Researcher: The target is the cupin fold metalloprotein WbuC from Pseudoalteromonas.

Target sequence: MSNAIFNNADIFSVTDADLEHLCKQAQAASNGRYRICLHQSQSDLIQEMLISMAAHSKLQPHRRKGTKRTYAIICGKLRLVLFDNIGNLVKTIDMSLKETRFVRLSCDYYILPIPIETPLVLHEIAEGPFLAEDDYASWYQDTNYDQYLTGTK

Starting binder: SVVDQYSAANPDSELARAYRILKAAGRLSFDEQARKLPLMREAAEYIDDDEGLIYVHMLERELEKARRQ

Predicted complex (target, then binder):
Amino acid sequence: MSNAIFNNADIFSVTDADLEHLCKQAQAASNGRYRICLHQSQSDLIQEMLISMAAHSKLQPHRRKGTKRTYAIICGKLRLVLFDNIGNLVKTIDMSLKETRFVRLSCDYYILPIPIETPLVLHEIAEGPFLAEDDYASWYQDTNYDQYLTGTK
Amino acid sequence: SVVDQYSAANPDSELARAYRILKAAGRLSFDEQARKLPLMREAAEYIDDDEGLIYVHMLERELEKARRQ
Repeated sequence: MSNAIFNNADIFSVTDADLEHLCKQAQAASNGRYRICLHQSQSDLIQEMLISMAAHSKLQPHRRKGTKRTYAIICGKLRLVLFDNIGNLVKTIDMSLKETRFVRLSCDYYILPIPIETPLVLHEIAEGPFLAEDDYASWYQDTNYDQYLTGTK
Repeated sequence: SVVDQYSAANPDSELARAYRILKAAGRLSFDEQARKLPLMREAAEYIDDDEGLIYVHMLERELEKARRQ
């Protein structure tokens, strides 16, 4: 089963109905995530996705070193938890249309995105081309996840 | 326990191995990527790497075009 809708057109538009479908697909997915992939190849210099995360979505801290990245909230609430190279918590950012709408990351911190309010859609823009790096934290223990939820409603 | 501590100290052995396969993909020749494609898909699925699965999809499309030429 595909985990994304792929853009195959010279002009590609995303409607409210497309976003509703995106959220439904994320809710149905076992990992709670689904994407509209706006870029057409790994060599595109501008890599863009619309991402929906359902409440059951659970990620590990990850990063793409040397790559600048922007997150913009479209709807819902997202918590970004940032870690340094050895797993110390650096910052927590709660994104929503009412508070922080955009986050630009020009750093090599690890990022753990956590859905706080759904339906959740975010726009991710990243520097291309895609060059796989060591993106997953060696210091992370899955048993620590719940502590990053502490203090949420 | 000692077993829990060892697992915590080495949580990424399978994850790190799987991701190293994906990490090398963009620097491999087209023929090498084609040969490693099933392994790259398995690795991306194992670590739940959405972007890795998208990469594999785009590579499959390129391979299909090459066979048609």

Modeller: All structures and binding outcomes here are computed, and none is measured.

Researcher: The first mutant has arginine in place of binder Pro38, glycine in place of Asp48 and asparagine in place of Asp49. Pro38 has no steady contact; in the loop, Asp48 hydrogen-bonds to target Asn31 and Asp49 grazes Tyr136. What is your best estimate for binding?

Modeller: Greatly strengthened, by this computed estimate, so this becomes the current lead. The binder shifts, Asn49 hydrogen-bonds to target Tyr136, Gly48 brushes Arg33 and Arg38 stays uninvolved. Shedding negative charge near target Asp134 may help, though no substitution is isolated.

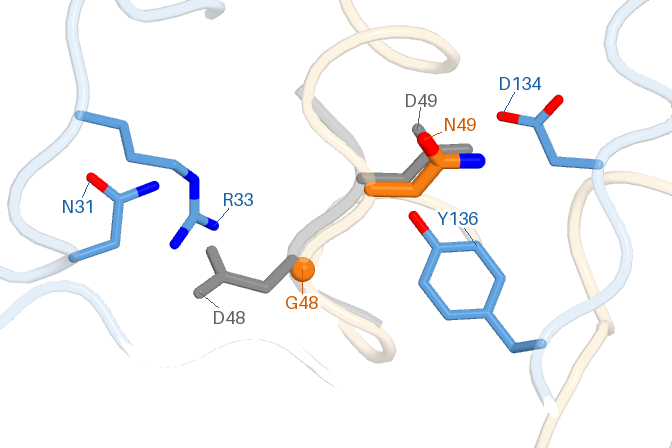
Glycine and asparagine in place of Asp48 and Asp49 near target Asn31, Arg33 and Tyr136, with old side chains gray, new ones orange and target residues blue. Throughout, dashed lines are the polar contacts of just the one model drawn; the text follows the consensus of the predictions, so the two can differ.

Researcher: Is weaker binding expected with glycine in place of Leu53, which rests against target Ser2 from helix 4?

Modeller: Yes, far weaker binding is predicted. No reliable binding arrangement emerges. Glycine removes the side chain and probably loosens the helix.

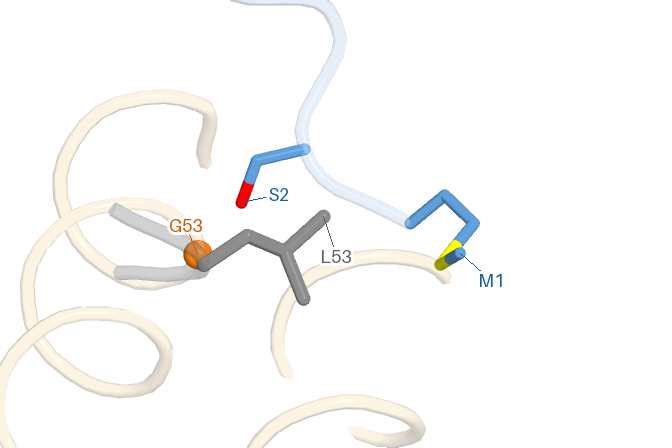
Glycine in place of Leu53, near target Met1 and Ser2.

Researcher: Take arginine in place of Tyr46, tyrosine in place of Met58 and alanine in place of Lys65. Only Met58, in helix 4, has steady contacts, with target Phe6, His39, Gln40 and Ser41. Plainly, help or harm?

Modeller: Predicted to help, and all three join the current lead. Tyr58 keeps those neighbours, reaches target Gln42 and hydrogen-bonds to the His39 backbone. Arg46 and Ala65 remain uninvolved, so the hydroxyl-tipped ring is a plausible but unproven cause.

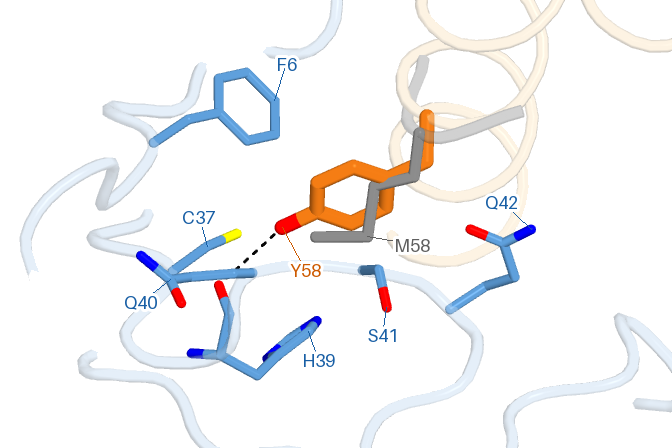
Tyrosine in place of Met58, near target Phe6, His39 and Gln42.

Researcher: Would serine in place of Gly48, tryptophan in place of Asn49 and glutamate in place of Tyr55 hurt? The first two hydrogen-bond to target Arg33 and Tyr136 respectively; Tyr55, in helix 4, lies against Gln42, Phe130, Leu131 and Ala132.

Modeller: Yes, they're predicted to hurt badly. The binder shifts and both bonds go. Trp49 meets target Ala132, while Glu55 keeps only Phe130, probably a poor partner for a charge.

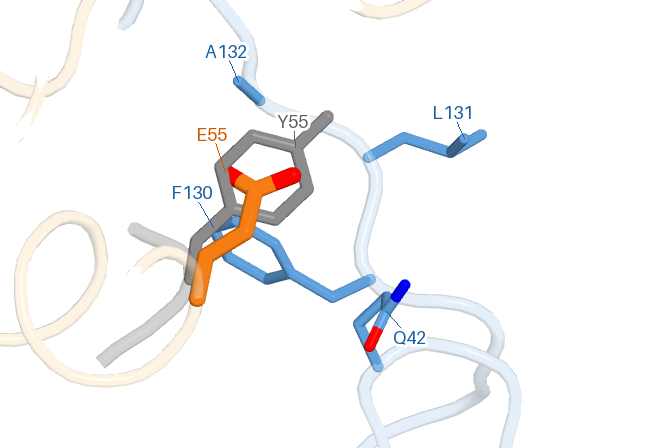
Glutamate in place of Tyr55, near target Gln42, Phe130, Leu131 and Ala132.

Researcher: What is your estimate for arginine in place of both Gln5 and Tyr6, with asparagine in place of Tyr58? In helix 1, Gln5 grazes target Ser138 and Tyr6 touches Asp135; Tyr58 covers the His39 loop.

Modeller: The predicted binding is much weaker. Neither arginine finds a steady partner, and Asn58 only hydrogen-bonds to target Gln42. It seems too small to replace the ring.

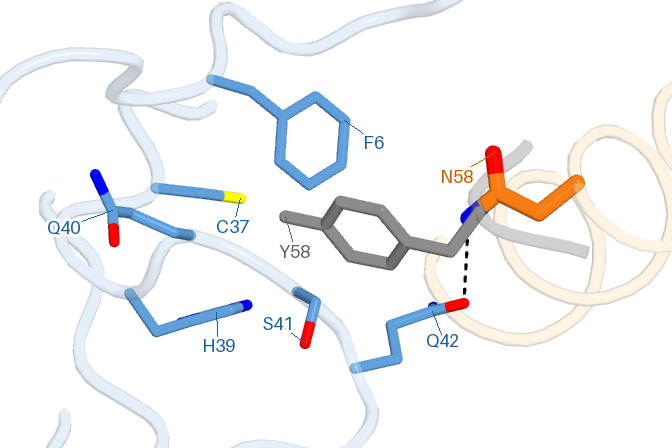
Asparagine in place of Tyr58, near target Phe6, His39 and Gln42.

Researcher: Is a mutant with serine in place of Ala9, proline in place of Glu51 and tyrosine in place of His57 expected to bind less well? Ala9 touches target Ser138 and His57 touches Phe6. Glu51, in helix 4, forms a salt bridge with target Arg64 and contacts Met49 and Phe130.

Modeller: Yes, much weaker binding is expected. Ser9 loses contact, Tyr57 retains target Phe6 and Pro51 keeps only Phe130. The lost salt bridge may contribute.

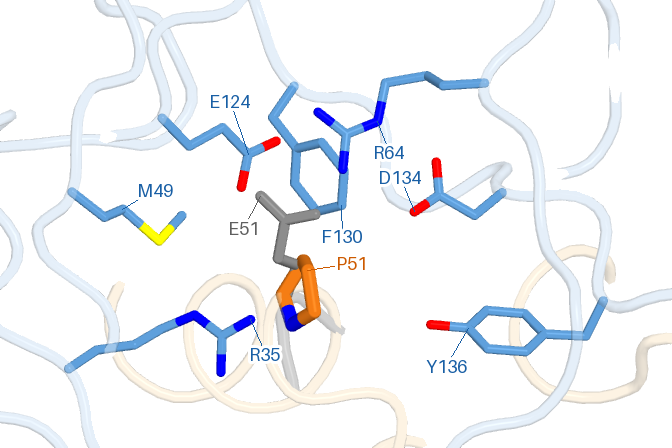
Proline in place of Glu51, near target Met49, Arg64 and Phe130.

Researcher: Do threonine in place of Asn10, asparagine in place of Tyr55 and arginine in place of His57 help or harm? Loop residue Asn10 touches target Asp135 and bonds to the Tyr136 backbone; Tyr55 spans the Phe130 loop, and His57 meets Phe6.

Modeller: They harm considerably, in the prediction. Thr10 touches target Tyr136 without the bond, Asn55 retains only Phe130, and Arg57 still meets Phe6. Thinner contact with the target's loops is a likely cause.

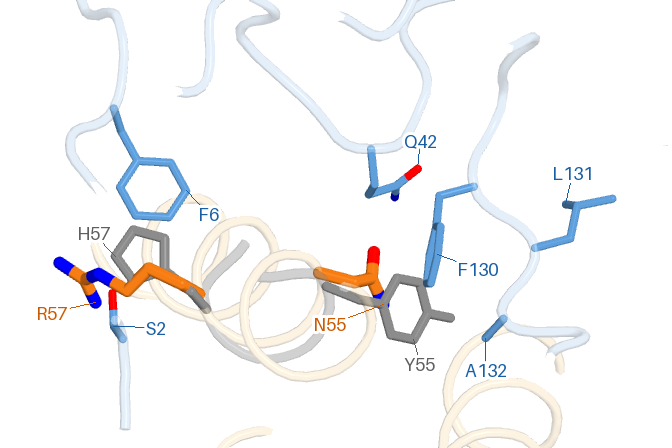
Asparagine and arginine in place of Tyr55 and His57, near target Phe130 and Phe6.

Researcher: Would the same substitutions at Asn10 and Tyr55 hurt alongside aspartate in place of Glu51, the partner of target Arg64?

Modeller: Yes, they're predicted to hurt, though less severely. Asp51 preserves the salt bridge but loses target Met49, Thr10 disengages, and Asn55 again holds only Phe130. Keeping the charge appears insufficient to offset those losses.

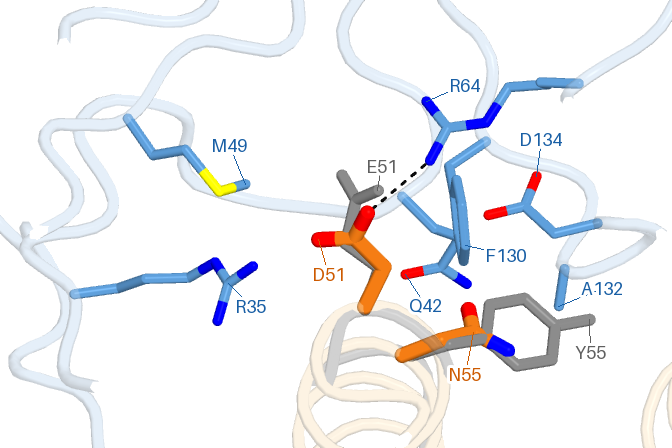
Aspartate and asparagine in place of Glu51 and Tyr55, near target Arg64 and Phe130.

Researcher: How do you estimate lysine in place of Ala9, which touches target Ser138 from helix 1?

Modeller: Binding is preserved, by this computed estimate, and the current lead stays. Lys9 hydrogen-bonds to target Gln60 and lies along Tyr136, Ala137 and Ser138. The contacts don't explain the lack of gain.

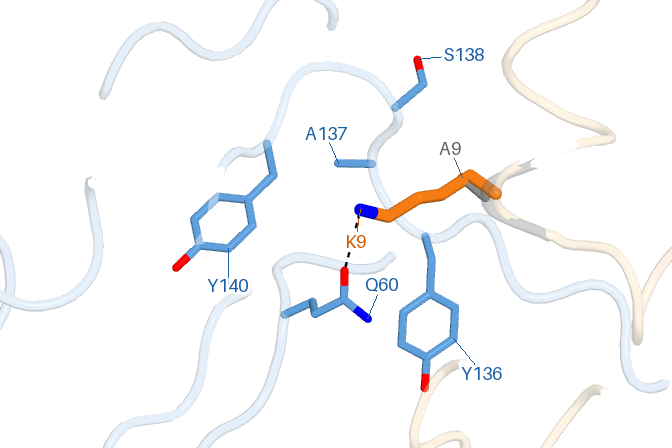
Lysine in place of Ala9, near target Gln60, Tyr136 and Ser138.

Researcher: Would you anticipate a loss from aspartate in place of Asn10, serine in place of Asn49 and glutamine in place of Glu51? Both asparagines bond to target Tyr136, and Glu51 pairs with Arg64.

Modeller: Yes, a large loss is anticipated. The binder shifts, Asp10 and Ser49 disengage, and neutral Gln51 keeps only target Phe130. Any of these broken polar links could matter.

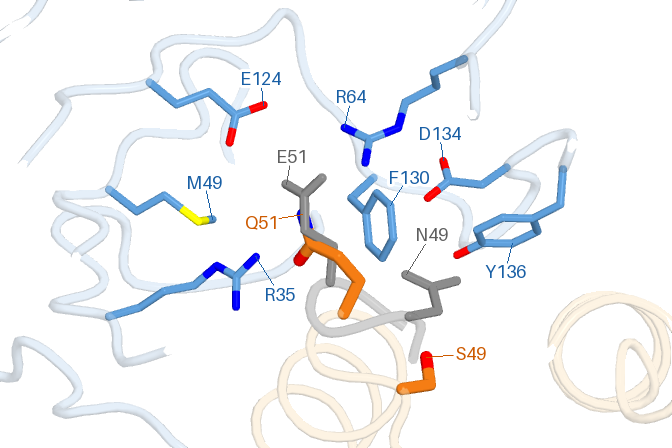
Glutamine and serine in place of Glu51 and Asn49, near target Arg64 and Tyr136.

Researcher: Help or harm: leucine in place of Ala9, tyrosine in place of Glu51 and valine in place of Tyr55? The originals meet target Ser138, Arg64 and the Phe130 loop respectively.

Modeller: Substantial harm is predicted. Leu9 keeps target Ser138, Tyr51 trades the salt bridge for a hydrogen bond, and Val55 misses Leu131 and Ala132. Lost charge and reach may both count.

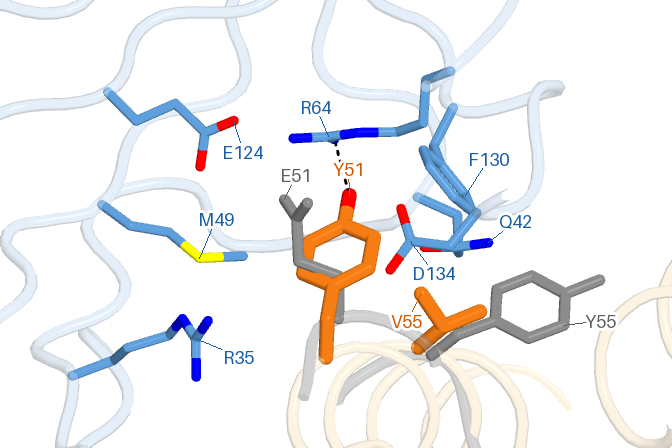
Tyrosine and valine in place of Glu51 and Tyr55, near target Arg64 and Phe130.

Researcher: Would glutamate in place of both Ala16 and Asp50, with arginine in place of Tyr58, hurt? Ala16, in helix 2, grazes target Leu131 and Ala132. Asp50, in helix 4, bonds to target Asn31 and pairs with Arg33 and Arg35; Tyr58 covers the His39 loop.

Modeller: Yes, it's predicted to hurt greatly. The binder has no dependable placement, so contacts can't apportion blame.

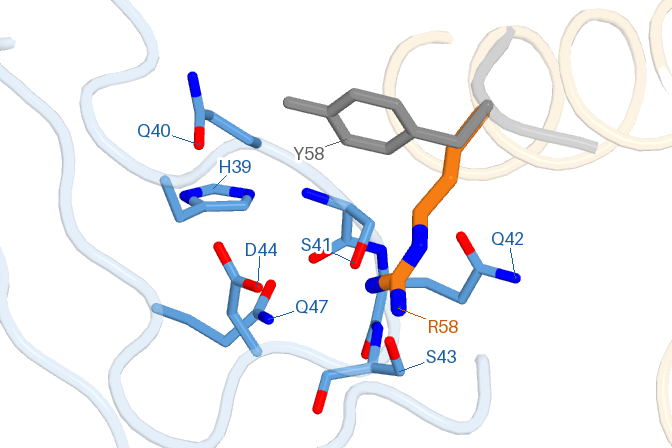
Arginine in place of Tyr58, overlaid on the earlier pose near target His39 and Gln42.

Researcher: Your estimate for glutamate in place of Asp50, arginine in place of His57 and lysine in place of Arg61? These helix 4 residues meet the target's arginine pair, Phe6 and Asn8 respectively.

Modeller: Far weaker, by this computed estimate, again with an uncertain placement. Two substitutions conserve charge, so shape may matter too.

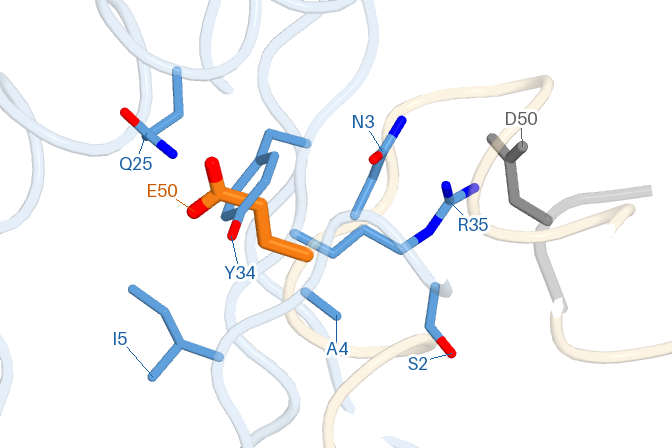
Glutamate in place of Asp50, overlaid on the earlier pose near target Asn3 and Arg35.

Researcher: Is a mutant with tryptophan in place of Tyr6, glutamate in place of Asn10 and arginine in place of Ile54 expected to bind less well? The first two touch target Asp135; Ile54, in helix 4, sits against Ala4, Phe6 and Cys37.

Modeller: Yes, much weaker binding is expected, with no convincing complex. Arginine probably suits that nonpolar patch poorly, though it isn't tried alone.

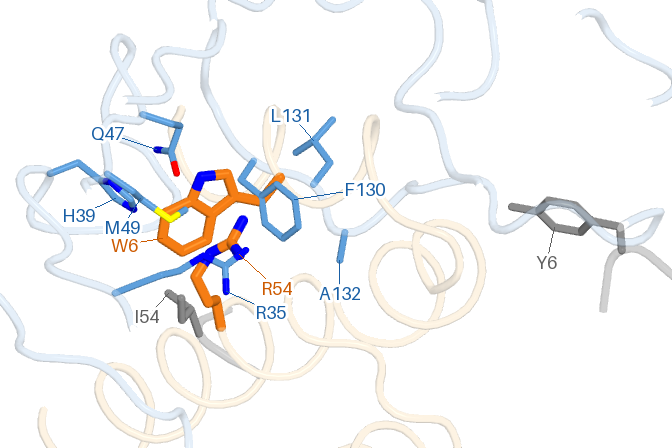
Tryptophan and arginine in place of Tyr6 and Ile54, overlaid on the earlier pose near target Arg35, Met49 and Phe130.

Researcher: Does arginine in place of Tyr58 help or harm by itself? The tyrosine covers target Phe6 and His39 through Gln42.

Modeller: It harms severely, in the prediction. Arg58 merely skims target Gln42, and the His39 bond disappears. Length apparently cannot replace the ring's fit.

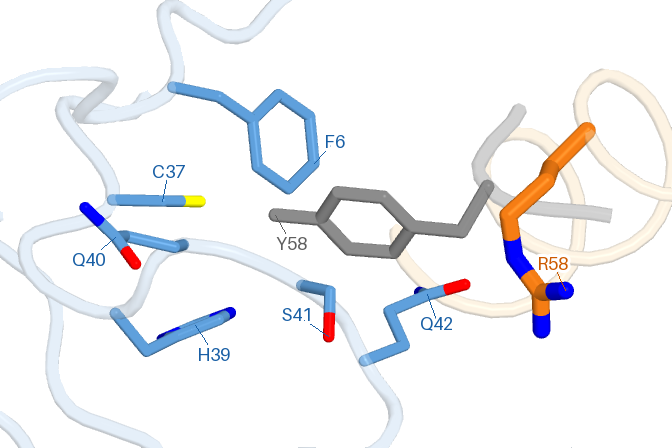
Arginine in place of Tyr58, near target Phe6, His39 and Gln42.

Researcher: Would phenylalanine in place of Ile47 hurt? This helix 3 residue touches target Tyr136, and its backbone bonds to Gln60.

Modeller: Yes, it's predicted to hurt. Phe47 holds neither contact, perhaps because the ring is too bulky there.

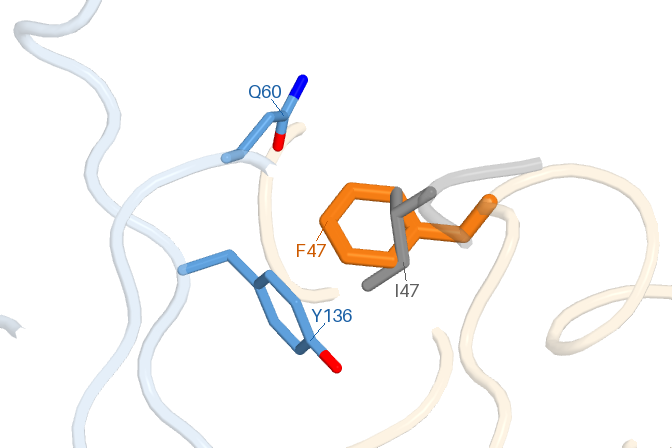
Phenylalanine in place of Ile47, near target Gln60 and Tyr136.

Researcher: What is your estimate for leucine in place of Asp12, a helix 2 residue without a steady target contact?

Modeller: Stronger binding is predicted, making it the current lead. Leu12 settles against target Ala132, and binder Asn10 moves its backbone partner from Tyr136 to Asp134. Added nonpolar contact and less negative charge near an acidic loop probably help.

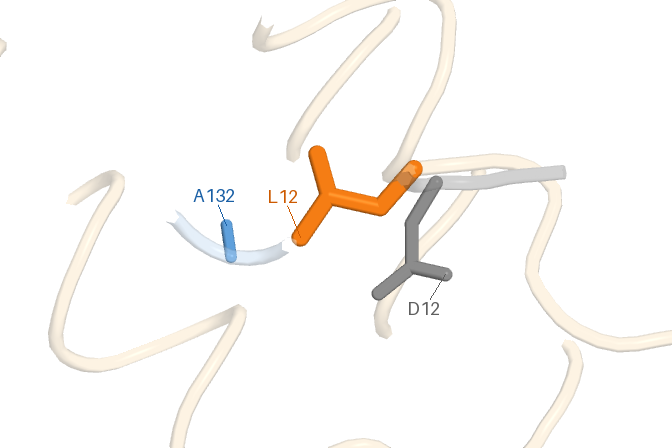
Leucine in place of Asp12, beside target Ala132.

Researcher: Is weaker binding expected with threonine in place of both Leu12 and Arg20, and glutamate in place of Asp50? Leu12 touches target Ala132; Arg20, in helix 2, bonds to the Leu131 backbone and pairs with Glu133; Asp50 engages Asn31, Arg33 and Arg35.

Modeller: Yes, far weaker binding is predicted. The binder shifts and both threonines disengage. Glu50 keeps its partners, which points to helix 2, although every mutant carrying Glu50 fares badly.

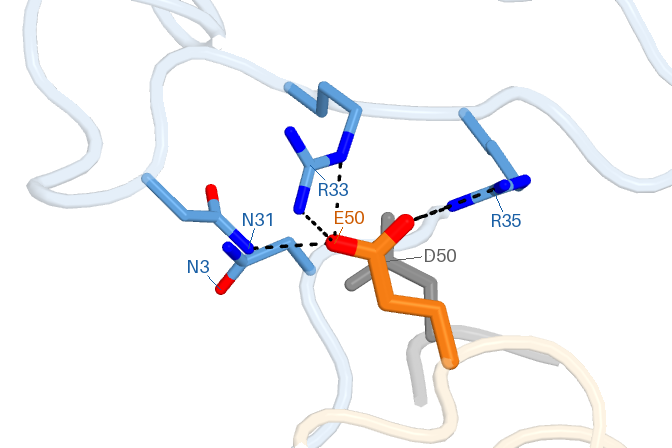
Glutamate in place of Asp50, near target Asn31, Arg33 and Arg35.

Researcher: Which design is best overall?

Modeller: The Leu12 mutant, which also carries Arg38, Arg46, Gly48, Asn49, Tyr58 and Ala65. Its modelled interface is confident, and its predicted binding is far better than the starting binder's.

Final sequence: SVVDQYSAANPLSELARAYRILKAAGRLSFDEQARKLRLMREAAERIGNDEGLIYVHYLERELEAARRQ

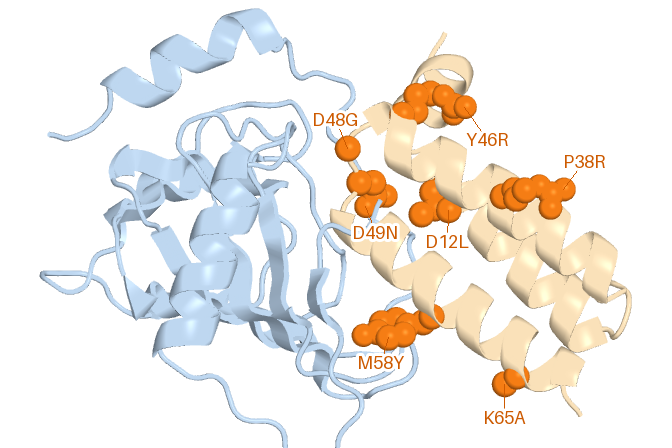
The final complex, with the target pale blue, the binder pale orange and side chains that differ from the start as orange spheres.

Researcher: What does this target want from a binder?

Modeller: The predictions favor an interface built on helix 4: Asp50 against target Arg33 and Arg35, Glu51 against Arg64 and Arg69, nonpolar Ile54 on the Phe6 patch, and tyrosines at binder positions 55 and 58 over the Phe130 and His39 loops. Around it, binder Asn10, Ile47 and Asn49 meet target Tyr136, Leu12 covers Ala132, and Arg20 pairs with Glu133.

Single substitutions support leucine at binder position 12 and argue against glycine at 53, arginine at 58 and phenylalanine at 47. Less certainly, since these changes come in groups, the predictions disfavor shrinking either tyrosine, neutralizing Glu51, charging position 54 or adding acidic side chains near the target's Glu133 to Asp135 stretch.